# Nanobody variants against a Sphingomonadales acylphosphatase

Target, acylphosphatase from Sphingomonadales: MARRSRPGGPTARHLIIHGRVQGVFFRDWTVDTAASLGVSGWVRNLPDGTVEAHLEGELHNVDRMIAALHDGPPRAQVERIEQRDIAAERLSGFKRC

Starting nanobody, numbered sequentially along the chain: QWQLVESGGGLVQAGGSLRLSCTASGFTVSLHSMGWYRQTAGNEREWVAFITRDGKILYADSVEGRFTISRDNAKNTVYLQMNSLKPEDTAVYYCAALVPRPGLNAAEFYWGQGTPVTVSS

Co-folded model of the target and the binder:
């Protein structure tokens, strides 16, 4: 999971999470886990069965959150995560959308 | 009582190899995602390698091709084989487990004590 912090602000990542990730409490787990790791952003289900997330925060906190998302809640099966660097939006807190 | 104990660190010449071990007690390593992280003075812990509970393996770009994470379920142990070591690999290496937060639908990292690695040129 190679990353670089962005100049002038916190690190931000956009994710598409593939696998058995809907109907398994994935979004609620993500909200609570992000809070414990100090990561801001949001998470939502997409109509194609994937989960979309925006992560924002200090680089190593975001790295830890992405590692945790490869696991997910107990009933999830995460197969892969697509990620890209994005501009930080200066979000506070982490919410389910 | 959960515990992670790292071992295998030390002083090695550049180009050399070390194998780090992380033995868990109080939980089963195959039921948790496990990782190796490293830290230099004044910096945050940097991700090195990760093995998910279902066996997916991920590496940081800086170590891919040189380091190998593995686990031995019979010994309840996770390894980091470090080959072709460079001076920039000098750090304290930490084993970590991703564990449920008690009473919550969430996870947190549980850390070992660290094992120092010094790579001399």

Every structure, and every gain or loss in binding, is computed rather than measured.

## 1. P100R

The swap P100R replaces a CDR3 proline that has no steady contact with the target. The modelled interaction gets weaker, so the starting nanobody remains the working design. Arg100 rests against target Pro74, but binder Arg101 and Ala106 lose their packing against target Ser36 and Thr33, respectively. Removing the rigid proline may unsettle this version of the loop.

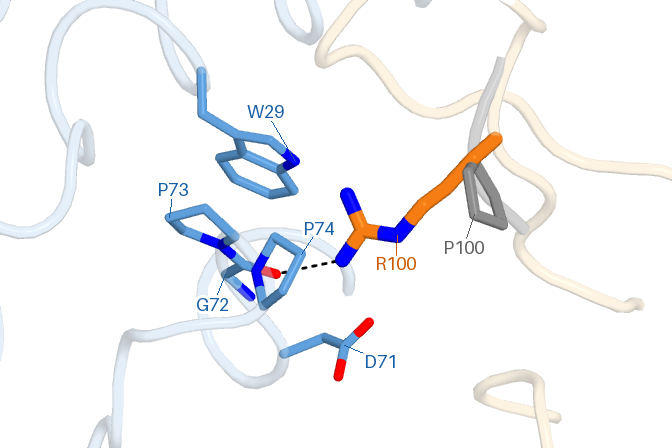
P100R near target Asp71 and Pro74, with the old side chain gray, the new one orange and target residues blue. Throughout, dashed lines are the polar contacts of just the one model drawn; the text counts only contacts that most of the models share.

## 2. N105G

N105G removes a CDR3 side chain that lies against target Trp29. The swap is predicted to be very harmful. No reliable binding arrangement emerges, possibly because the loop, with its present neighbouring residues, relies on asparagine for packing or shape.

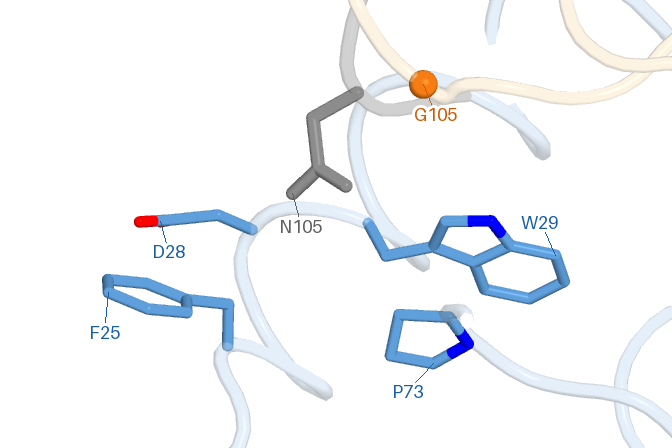
N105G with target Phe25, Asp28 and Trp29.

## 3. R53N

In CDR2, R53N replaces an arginine that forms a salt bridge with target Asp71 and hydrogen-bonds to its backbone. The modelled interaction gets much weaker, and the mutant cannot be placed with confidence. Asparagine probably lacks both the reach and the charge that this aspartate favors.

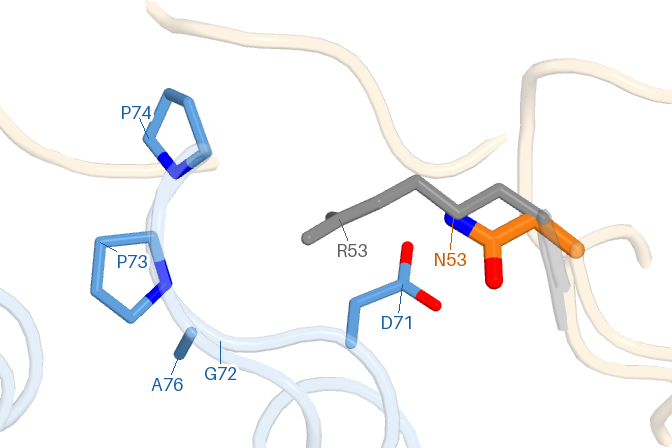
R53N with target Asp71, Gly72 and Pro73.

## 4. S33N and A107N

S33N alters a CDR1 serine hydrogen-bonded to target Asp71. A107N enlarges a CDR3 alanine that touches target Trp29 and bonds through its backbone to target Thr33 and Ser36. Together they are predicted to be very harmful, leaving the binding geometry uncertain. Either asparagine could crowd a close-fitting site.

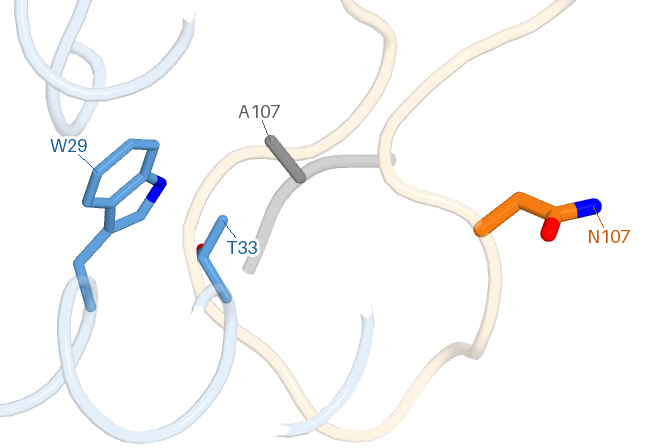
A107N overlaid on the working design's pose, near target Trp29 and Thr33.

## 5. N105V

N105V puts valine where the CDR3 asparagine meets target Trp29. The modelled interaction becomes far weaker, with no dependable pose. A side chain that branches close to the backbone may disfavor the turn this loop needs.

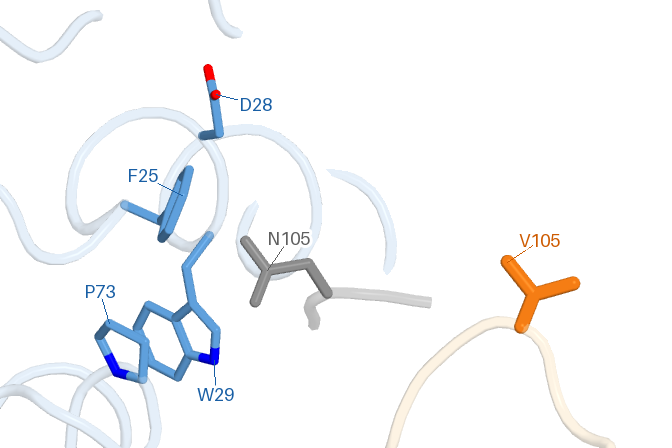
N105V overlaid on the working design's pose, near target Phe25 and Trp29.

## 6. L58Y

L58Y exchanges the CDR2 leucine resting on target His70 for tyrosine. This is predicted to be strongly harmful. The complex is too uncertain to assign contacts, but the larger, rigid ring may fit poorly there.

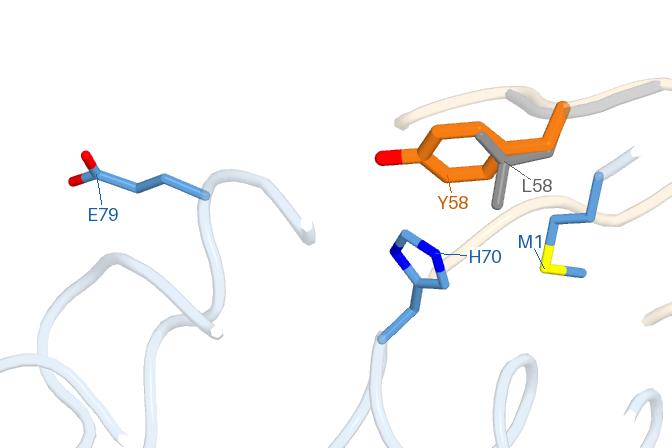
L58Y on the working design's pose, with target His70 and Glu79.

## 7. V99R and L104T

V99R and L104T replace two hydrophobic CDR3 residues, neither in steady contact with the target. The modelled interaction gets stronger, and this mutant becomes the working design. The new residues make no lasting contact either. However, binder Asn105 gains a backbone hydrogen bond to target Trp29, and binder Lys56 bonds to the backbone of target Val78, while binder Ala106 leaves target Thr33. The benefit appears indirect and cannot be assigned to one swap.

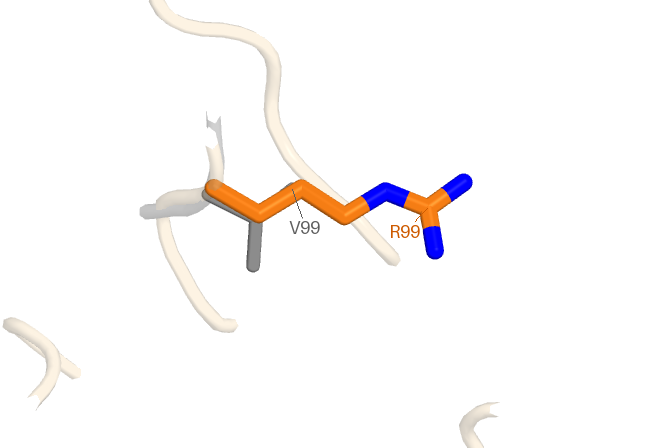
V99R, with no target residue near enough to show.

## 8. R101Y and N105M

In CDR3, R101Y replaces an arginine touching target Ser36, and N105M replaces the asparagine whose backbone bonds to target Trp29. The pair is predicted to be very harmful. Met105 keeps that bond and packs against target Phe25 and Trp29, whereas Tyr101 only grazes Ser36. Contacts are mostly gained, so they do not explain the loss.

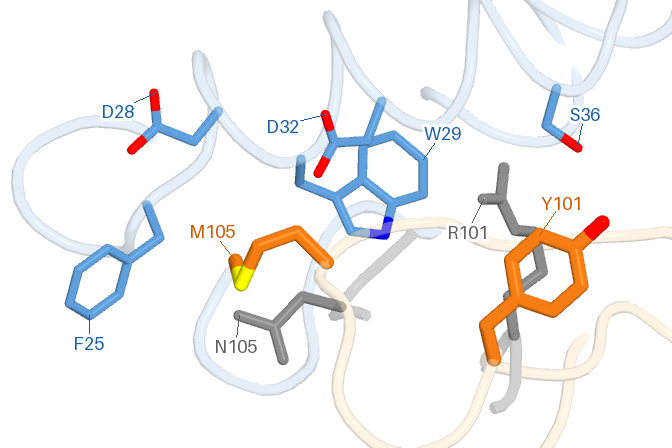
N105M and R101Y with target Phe25, Trp29 and Ser36.

## 9. P100R

P100R is now made alongside Arg99 and Thr104, with the CDR3 proline still lacking a steady target contact. Here the swap is predicted to be helpful, and it joins the working design. Arg100 forms no lasting contact to account for this. The contrast with mutant 1 suggests that the neighbouring swaps change what the loop tolerates.

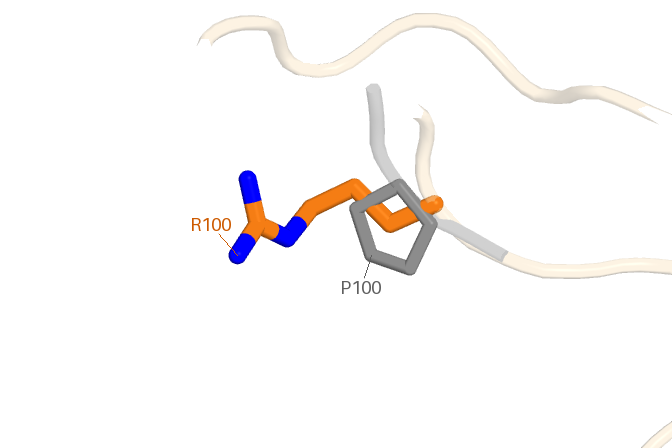
P100R, with no target residue close enough to draw.

## 10. R53N

R53N is applied to the updated working design, where the CDR2 arginine still pairs with target Asp71. Again the modelled interaction gets much weaker. Asn53 scarcely reaches the aspartate, pointing to the lost salt bridge as the likely cause in both backgrounds.

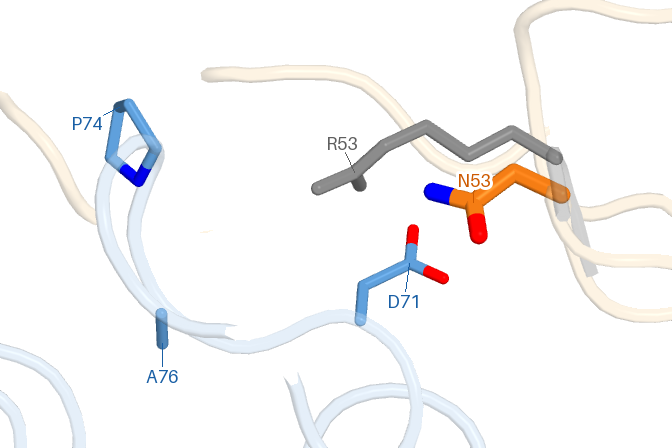
R53N with target Asp71, Pro74 and Ala76.

## 11. L98M and N105Y

L98M changes the CDR3 leucine lying against target Ala68 and Asp71, while N105Y changes the asparagine backbone-bonded to target Trp29. A far weaker modelled interaction results. Met98 keeps the same partners, and Tyr105 retains the bond while adding packing against Trp29. These contacts offer no explanation, and either swap could be responsible.

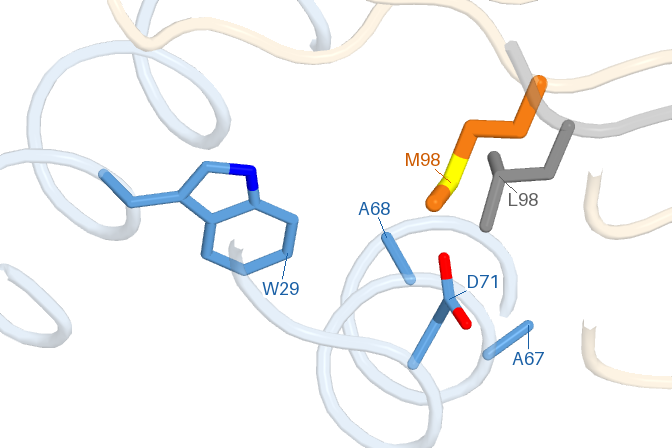
L98M with target Ala67, Ala68 and Asp71.

## 12. F50A

F50A removes the CDR2 aromatic ring that covers target Ala67. The swap is predicted to be severely harmful, and no convincing complex forms. Alanine probably leaves a gap that the small target side chain cannot fill.

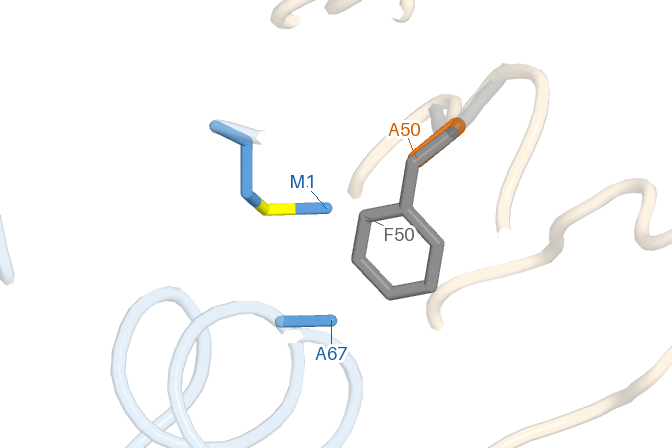
F50A overlaid on the working design's pose, with target Met1 and Ala67.

## 13. K56Y and L98W

K56Y replaces a CDR2 lysine hydrogen-bonded to target His70 and the backbone of target Glu79. L98W enlarges the CDR3 leucine beside target Ala68 and Asp71. The modelled interaction gets much weaker, and the nanobody's placement becomes unreliable. Lost lysine bonds, crowding by tryptophan, or both may contribute.

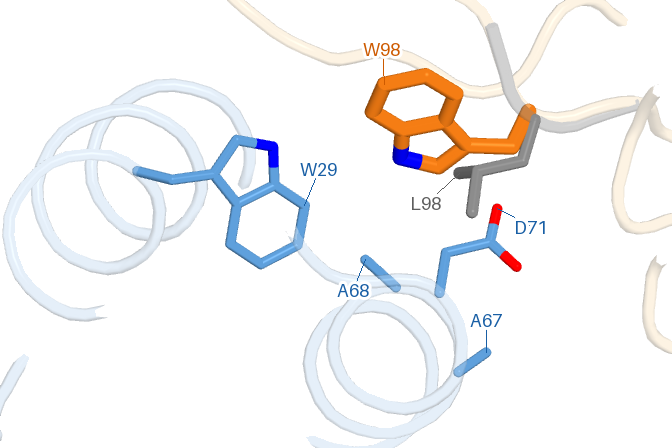
L98W on the working design's pose, near target Ala68 and Asp71.

## 14. L31T and N105G

L31T alters a CDR1 leucine without steady target contact, and N105G trims the CDR3 residue whose backbone bonds to target Trp29. The combination is predicted to be helpful, and both swaps enter the working design. Thr31 makes no lasting contact, and Gly105 keeps the bond. Binder Arg100 now forms a salt bridge with target Asp71 and bonds to the backbone of target Gly72. Binder Arg53 also packs against Asp71, while framework Glu46 leaves target His60. Glycine may let the remodelled loop settle in a way unavailable in mutant 2, though its effect cannot be separated from that of Thr31.

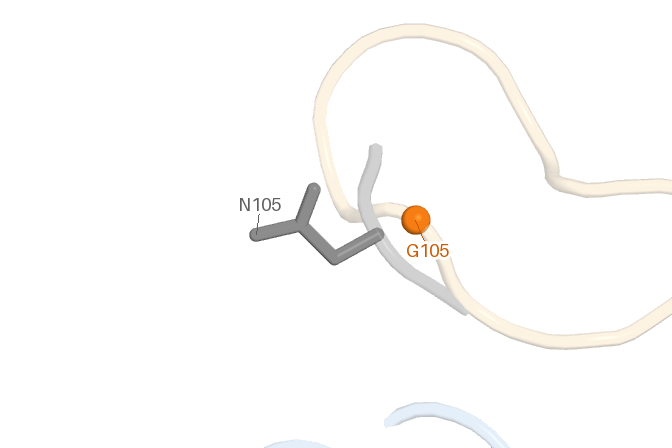
N105G, with no target residue within drawing range.

## 15. F50S and L98K

F50S in CDR2 and L98K in CDR3 replace the side chains covering target Ala67, Ala68 and Asp71. The modelled interaction is much weaker, with no trustworthy pose. Although lysine might seem to complement the aspartate, polar groups probably suit the two target alanines poorly.

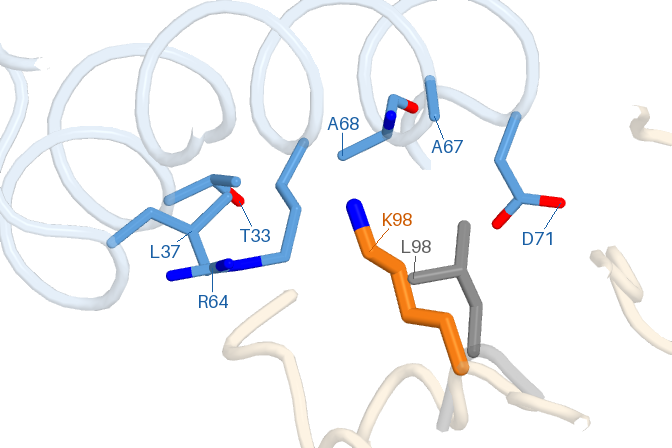
L98K on the working design's pose, near target Ala67, Ala68 and Asp71.

## 16. F50W and A107I

F50W enlarges the CDR2 ring over target Ala67, and A107I enlarges the CDR3 alanine whose backbone bonds to target Thr33 and Ser36. These swaps are predicted to be very harmful. The binding arrangement is unresolved, perhaps because added bulk at either site holds the surfaces apart.

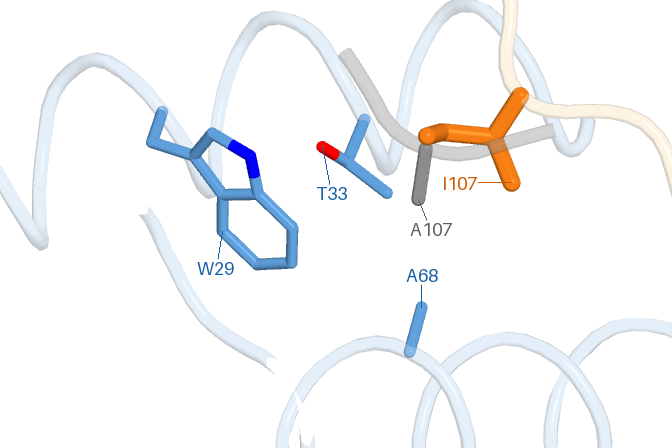
A107I with target Trp29, Thr33 and Ala68.

## 17. R101P and A107S

Within CDR3, R101P replaces an arginine that now only brushes target Ser36, and A107S adds a hydroxyl to the alanine backbone-bonded to target Thr33 and Ser36. The modelled interaction gets far weaker. Pro101 has no steady contact, Ser107 makes only glancing ones, and binder Ala106 loses its packing against Thr33. Either swap may displace the loop from the target helix.

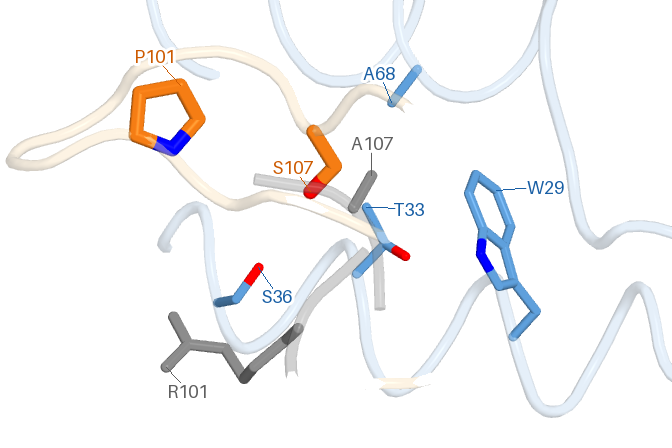
A107S and R101P with target Trp29, Thr33 and Ser36.

## The resulting design

Mutant 14 is the best overall, carrying L31T, V99R, P100R, L104T and N105G. Its modelled interaction is much stronger than that of the starting nanobody, and its interface is predicted with confidence.

Final sequence: QWQLVESGGGLVQAGGSLRLSCTASGFTVSTHSMGWYRQTAGNEREWVAFITRDGKILYADSVEGRFTISRDNAKNTVYLQMNSLKPEDTAVYYCAALRRRPGTGAAEFYWGQGTPVTVSS

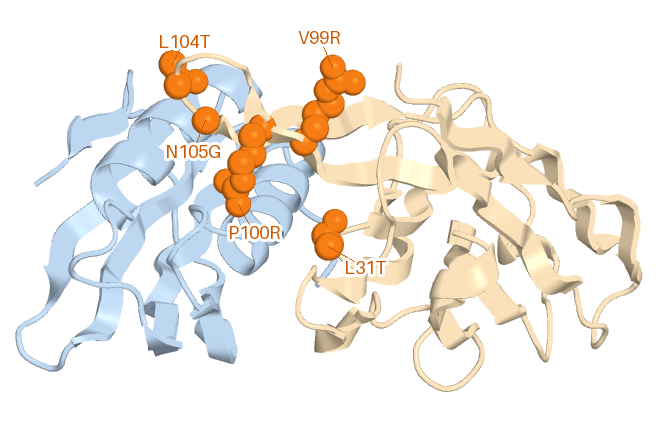
The final complex, with the target pale blue, the binder pale orange and side chains that differ from the start as orange spheres.

## What the predictions favor

The predictions favor positive charge and hydrogen bonding around target Asp71, supplied by binder Arg53, Arg100 and Ser33. The long, charged side chain at 53 has the clearest support, since asparagine there is predicted to be very harmful in two backgrounds.

Along the same target helix, they favor fitted hydrophobic side chains: binder Phe50 on target Ala67, binder Leu58 on target His70, and binder Leu98 on target Ala68. Shrinking Phe50 to alanine or enlarging Leu58 to tyrosine is best avoided. Every mutant altering Leu98 also fares badly, though each carries a second swap.

Against target Trp29, Thr33 and Ser36, the favored design uses backbone hydrogen bonds from small binder residues, Gly105 and Ala107. No mutant with a bulky hydrophobic residue at 105, or anything larger than alanine at 107, improves the predicted binding, even when it adds contacts.

These CDR3 preferences depend on context. Arg100 and Gly105 are each disfavored in the starting nanobody and appear in improved mutants only once Arg99 and Thr104 are present, so the loop is best judged as a whole.